The HPt domain-containing protein posed a problem of mixed chemistry. Its largely helical binding surface set aliphatic and aromatic side chains among histidines, lysines and carboxylates, so a partner had to cover nonpolar groups without stranding the neighbouring charges away from water. Variants of an 88-residue minibinder were ranked against this site, each compared with the current lead. All structures and outcomes were inferred from computational predictions of the interface rather than measured.

Target sequence: MSETPNLSYIEALSDGDDAFKHKILNIIKNEYILEREIYTKNLLSKDHIATADNVHKLKHKISILGLEKSYELAHEYEHQLREGKFNLKDKFEFTLSTIANFLKTI

Starting binder: GIELARLLLMQGEKKKKRAQDAYPKASPDLKRITRHFLRVANKFLRAVRKFLKKAEAGQDADEEEDEVMYLLVKFIKELQKLQAAAAQ

The two are predicted to dock like this:
Amino acid sequence: MSETPNLSYIEALSDGDDAFKHKILNIIKNEYILEREIYTKNLLSKDHIATADNVHKLKHKISILGLEKSYELAHEYEHQLREGKFNLKDKFEFTLSTIANFLKTI
Amino acid sequence: GIELARLLLMQGEKKKKRAQDAYPKASPDLKRITRHFLRVANKFLRAVRKFLKKAEAGQDADEEEDEVMYLLVKFIKELQKLQAAAAQ
Repeated sequence: MSETPNLSYIEALSDGDDAFKHKILNIIKNEYILEREIYTKNLLSKDHIATADNVHKLKHKISILGLEKSYELAHEYEHQLREGKFNLKDKFEFTLSTIANFLKTI
Repeated sequence: GIELARLLLMQGEKKKKRAQDAYPKASPDLKRITRHFLRVANKFLRAVRKFLKKAEAGQDADEEEDEVMYLLVKFIKELQKLQAAAAQ
């Protein structure tokens, strides 16, 4: 567990513009909540193609929060899901939990 | 998504313009860093525009979105280098 979610990418983009920072964070929080909810629903119904589409969207939130290794895992999980393979589910969902906890603190 | 990509386009164009405006007065070392940043910025912004064009037309833009995210990380890392060099 060598990486943690962080705002260094968002802060570089914002460059002291707090209005921009708040706007981009609100978009990320709102999209993340909805995308995770849809992911969970599709996974429970075992719709592996729809689940892969959900992982595709979620991996972008993973990347912008500075989680480069977790992004690579999410990318692999997405490919496996399109083939009906669920082997990376637990590792991916650990990343989702980590992000959810992080977003509550900011 | 489309909303995030629109924000990235606006902010990326802003950072590009500031770097272009600062370039003529920069030291030789800062000019080198700025030229590299501008090359990466142009690739990134082109990818964002390509994604938005397809996504706003209702087309499948997954490959374009992957390219945006790949170039976004490169763009931010070069922006961080430029910001650090400009602060010295």

Initially, binder helix 1 lay against target F20, K23, I24 and I27, while helix 3 covered target Y9, A12, H60 and I64. Both reached target L13. Below, residues belong to the binder unless assigned to the target.

## Step 1: positions 62, 77 and 80

Our model estimated that D62->N, K77->V and Q80->Y together diminished binding. On helix 3, V77 exchanged a salt bridge with target E68 for packing against target Y9, and Y80 touched that ring as well as target A12. Position 62 made no steady contact in either form. The added packing may not have repaid the lost ion pair, and the starting design remained the current lead.

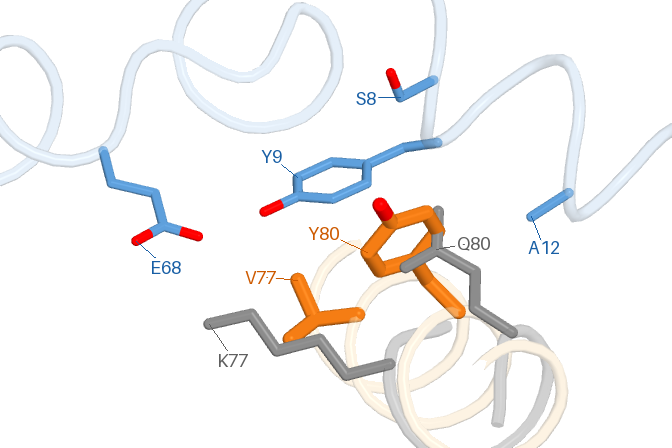
Q80->Y and K77->V beside target S8, Y9, A12 and E68, with old side chains in gray, new ones in orange and target residues in blue. Dashes in these pictures mark polar contacts in a single prediction; the discussion ignores those that don't recur across predictions.

## Step 2: positions 11, 62 and 65

Incorporating Q11->M, D62->Y and E65->F was predicted to leave affinity about the same. On helix 1, M11 replaced a hydrogen bond to the target L13 backbone with packing against that residue, still touching target F20. Y62 reached target H56 and K57, D66 gained a hydrogen bond to target H60, and F65 found no steady partner. Gains and losses perhaps cancelled, and the set was not retained.

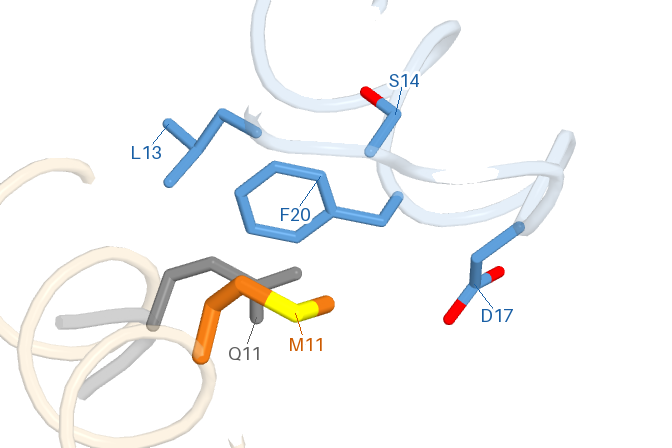
Q11->M beside target L13, S14, D17 and F20.

## Step 3: positions 66 and 76

With D66->N and I76->W, modelled target engagement fell below that of the current lead. I76 had spanned target Y9 and L13 from helix 3, whereas tryptophan kept only the tyrosine contact, suggesting that its broad ring fitted poorly. Position 66 stayed marginal, and a new contact between L4 and target I64 did not rescue the variant.

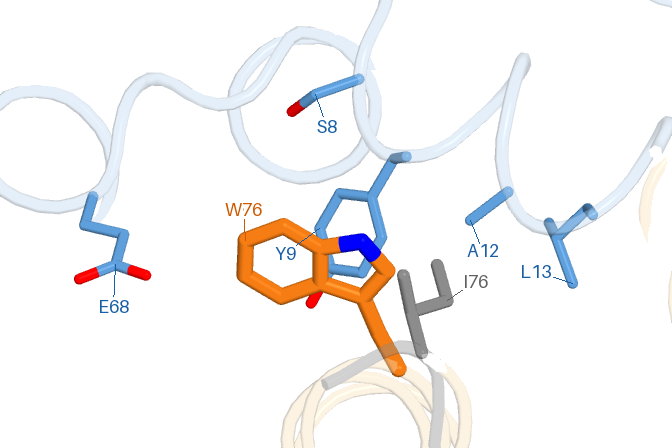
I76->W beside target Y9, A12 and L13.

## Step 4: positions 11, 65 and 83

The model estimated that Q11->I, E65->H and Q83->W did not appreciably change binding. Hydrogen bonds to the target backbone at L13 and A12 gave way to packing, of I11 against target L13 and F20 and of W83 against target D15. H65 made no steady contact. Packing may have offset the lost bonds, but none of these substitutions was kept.

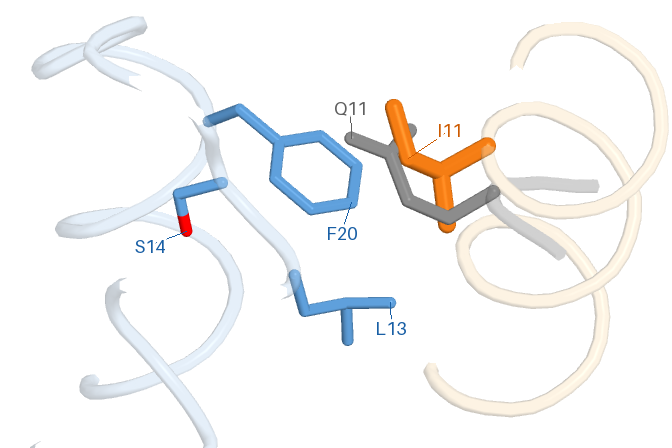
Q11->I beside target L13, S14 and F20.

## Step 5: positions 11, 65 and 76

Introducing Q11->L, E65->T and I76->L was expected to reduce affinity. L11 traded its hydrogen bond for packing as M11 and I11 had, and T65 remained unengaged. L76 still met target Y9 and L13, but F75 lost target L13 and Q80 lost target A12. Altered branching at position 76 may have unsettled helix 3, although that effect was not isolated.

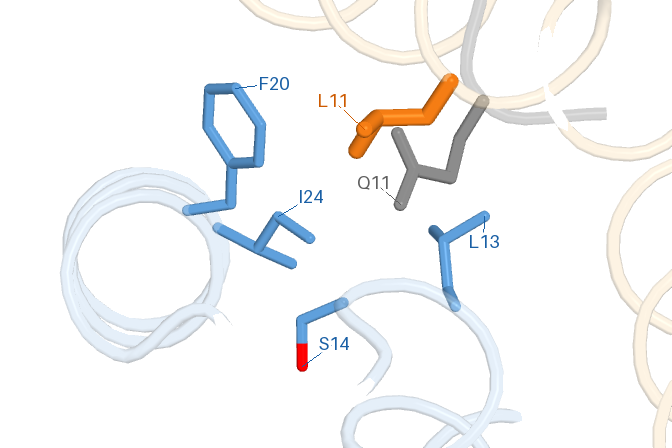
Q11->L beside target L13, S14, F20 and I24.

## Step 6: positions 11, 76 and 83

The computed effect of Q11->N, I76->N and Q83->W was weaker engagement. N11 preserved its backbone hydrogen bond, whereas W83 lost its own and rested against target A12 and D15. N76 placed a polar amide against target Y9 and L13, plausibly at a desolvation cost. K15 swapped its salt bridge with target D15 for a hydrogen bond to the target L13 backbone, and new polar links from E65 and D66 to target K57 and H60 did not compensate.

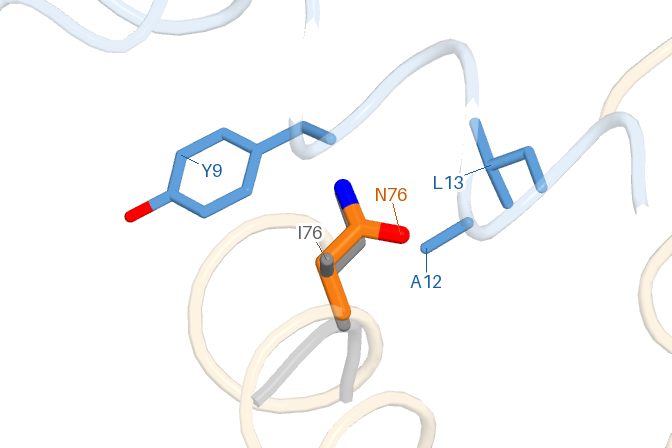
I76->N beside target Y9, A12 and L13.

## Step 7: positions 7, 62 and 66

Our model estimated that L7->F, D62->S and D66->E weakened binding. On helix 1, L7 had lain against target F20 and K23; phenylalanine kept the lysine contact but met target I27 in place of the aromatic ring. E66 settled against target H56, and S62 had no steady partner. Poorer coverage of target F20 was one possible cause.

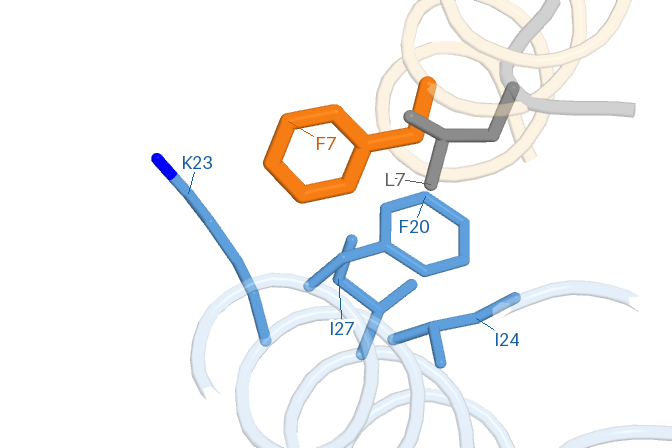
L7->F beside target F20, K23, I24 and I27.

## Step 8: positions 4 and 80

Incorporating L4->Q and Q80->N was predicted to lower affinity. Q4 still touched target I24, but brought a polar group to an aliphatic surface. The shorter N80 only grazed target A12, and Q83 lost its hydrogen bond to that residue's backbone. Either substitution could have been responsible.

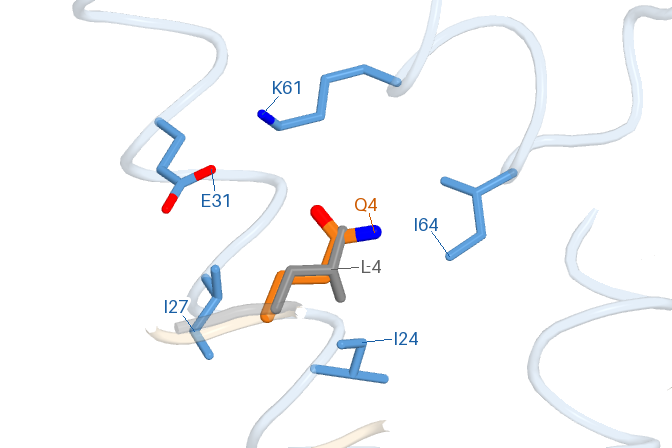
L4->Q beside target I24, I27 and I64.

## Step 9: positions 76 and 80

With I76->F and Q80->N, modelled engagement was reduced. F76 retained target Y9 and L13, but neighbouring F75 lost the latter, and N80 again only brushed the surface. K15 gained packing against target L13, and E65 a salt bridge with target K57. Since N80 appeared in both this variant and the previous one, the decline could not be assigned to F76 alone.

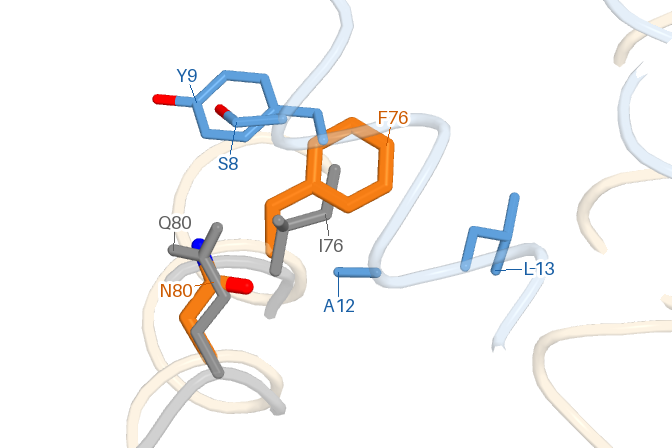
I76->F and Q80->N beside target S8, Y9, A12 and L13.

## Step 10: positions 4 and 73

By the model's estimate, L4->F and V73->E left binding about the same. F4 preserved nonpolar contact with target I24. Position 73, formerly marginal, now put a carboxylate near target E68, while E65 paired with target K57 and D66 hydrogen-bonded to target H60. These gains may have balanced the repulsion, and the starting design remained the current lead.

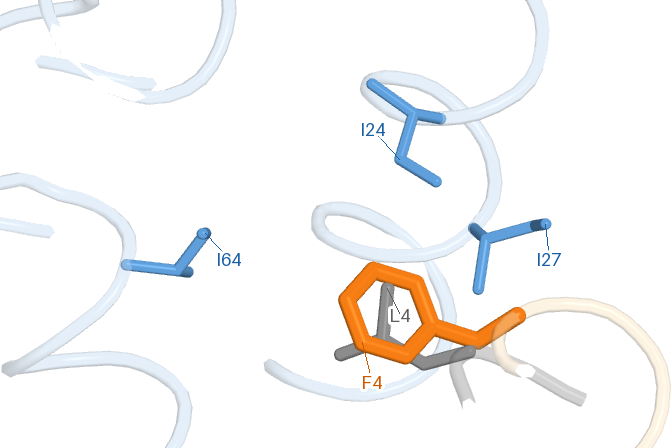
L4->F beside target I24, I27 and I64.

## Step 11: positions 18 and 65

Introducing R18->K and E65->K was predicted to boost affinity. E65 had lacked a steady partner on helix 3, and the charge reversal created a salt bridge with target E31. On helix 1, R18 had grazed target D15, while K18 made no steady contact. The new ion pair offered a plausible explanation, though neither substitution was tested alone. Both were carried forward.

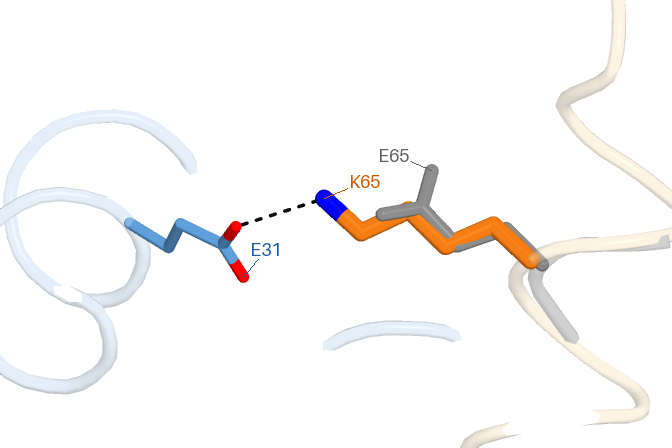
E65->K beside target E31, with the old binder laid onto the new pose.

## Step 12: positions 7 and 75

Under L7->V and F75->Y, computed engagement fell far below that of the current lead. The shorter V7 kept target F20 and K23 but no longer reached target I24. Y75 remained against target L13, adding a hydroxyl near nonpolar surface. Q11 also lost its packing against target L13, and K65 its bridge to target E31, suggesting that two chemically modest changes had disturbed the wider interface.

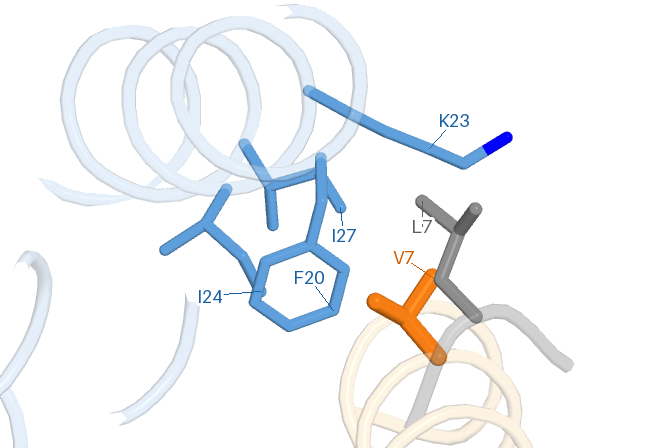
L7->V beside target F20, K23, I24 and I27.

## Step 13: positions 8, 69 and 78

Our model estimated that L8->F, M69->A and E78->A diminished binding. On helix 1, F8 packed against target L13 and I24, which leucine had only skimmed. A69 still touched target H60, though with much less side chain than methionine, and position 78 stayed out of contact. K65 lost its bridge to target E31. Weakened support along helix 3 may have outweighed the new packing, and the set was dropped.

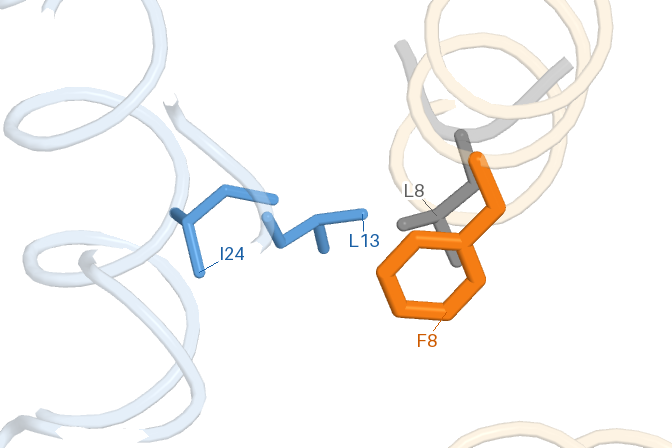
L8->F beside target L13 and I24.

## Step 14: positions 8, 15 and 65

Incorporating L8->F, K15->L and K65->E was expected to raise affinity. F8 now spanned target L13 and I64, while L15 gave up a salt bridge with target D15 but packed against both it and target L13. The restored E65 left target E31 for target H60, D66 paired with target K59, and D62 met target H56.

The gain came although E3 approached the like-charged target E31, I76 lost target L13, and K77 and Q80 lost target Y9. Closer nonpolar coverage of target L13 by helix 1 may have contributed, but no substitution was isolated. All three entered the current lead.

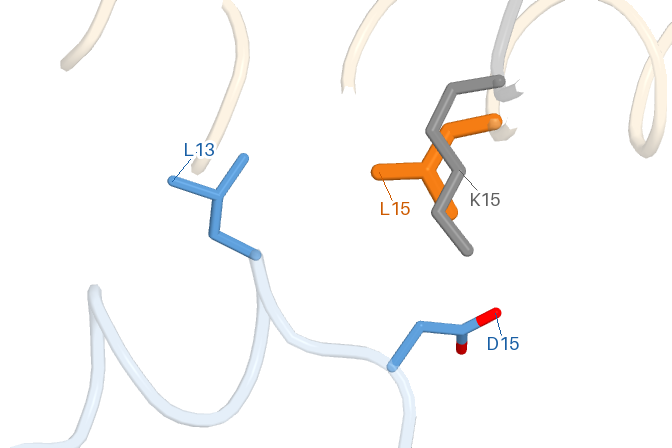
K15->L beside target L13 and D15.

## Step 15: positions 3, 7 and 83

With E3->A, L7->E and Q83->K, modelled engagement was comparable to that of the current lead. A3 kept target I27 and removed the like charge near target E31. E7 lost target F20 but formed a salt bridge with target K23, and K83 paired with target D15 while retaining its backbone hydrogen bond. L72 and I76 gained target L13, whereas L79 lost target A12. Better charge matching may have offset the lost packing; the set was not kept.

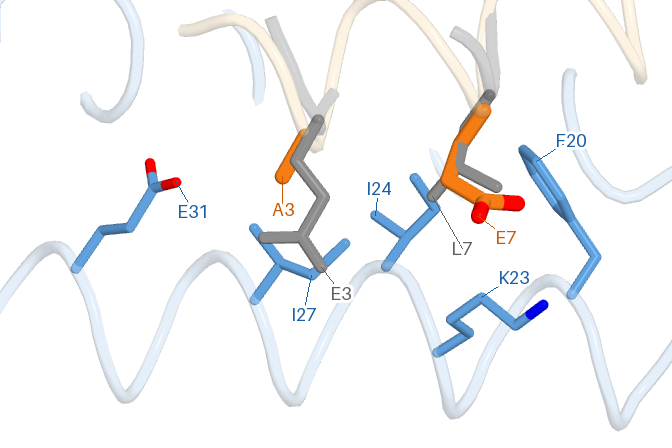
L7->E and E3->A beside target F20, K23, I24, I27 and E31.

## Step 16: positions 15 and 83

The model estimated that L15->S and Q83->L weakened binding. Serine did not sustain leucine's contacts with target L13 and D15. L83 could not donate glutamine's hydrogen bonds to target D15 and the target A12 backbone, and F75 and L79 also lost their contacts. Both helices thus appeared to loosen at this end of the site, and the substitutions were discarded.

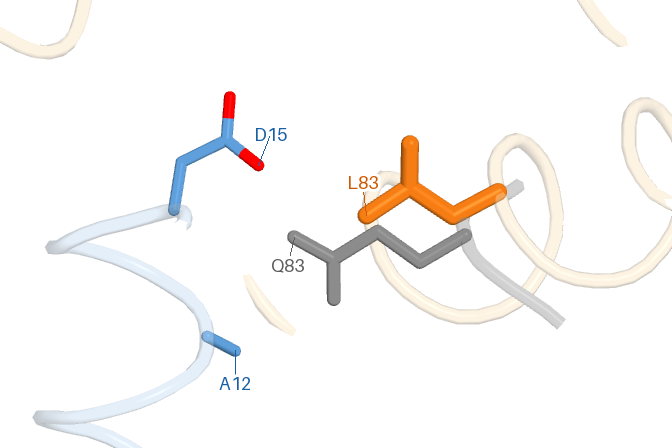
Q83->L beside target A12 and D15.

## Preferences of the site

The best design was that of step 14, predicted to bind far better than the start, with a confidently modelled interface. Its net substitutions were L8->F, K15->L and R18->K.

Final binder: GIELARLFLMQGEKLKKKAQDAYPKASPDLKRITRHFLRVANKFLRAVRKFLKKAEAGQDADEEEDEVMYLLVKFIKELQKLQAAAAQ

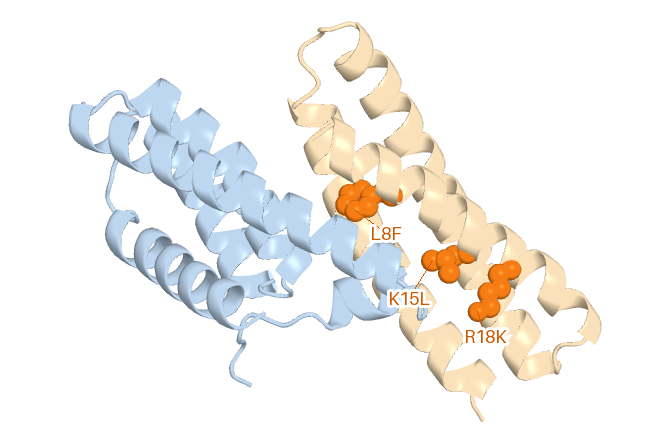
The final complex, with the target in pale blue, the binder in pale orange and side chains differing from the start as orange spheres.

The predictions favored a nonpolar face on helix 1, with L4, L7, F8 and L15 covering target L13, F20, I24 and I64. Helix 3 complemented it with M69 against target H60, L72 against target I64, F75 against target L13 and I76 against target Y9. Polar side chains bordered this core: Q11 and Q83 bonded to the target backbone, Q80 bonded to target S8, and K14, K18, D66 and K77 paired with target D17, D15, K59 and E68, respectively.

Within the combinations examined, the predictions tolerated phenylalanine at position 4, methionine or isoleucine at 11, and glutamate at 7, where it could pair with target K23. They disfavored every variant that replaced I76 or Q80, and those carrying glutamine at 4, valine or phenylalanine at 7, serine at 15, alanine at 69, tyrosine at 75, valine at 77 or leucine at 83. Because substitutions always came in groups, these individual preferences remained inferences. Overall, the predictions favored closely fitted hydrophobic side chains around target L13, bordered by polar ones long enough to reach their partners.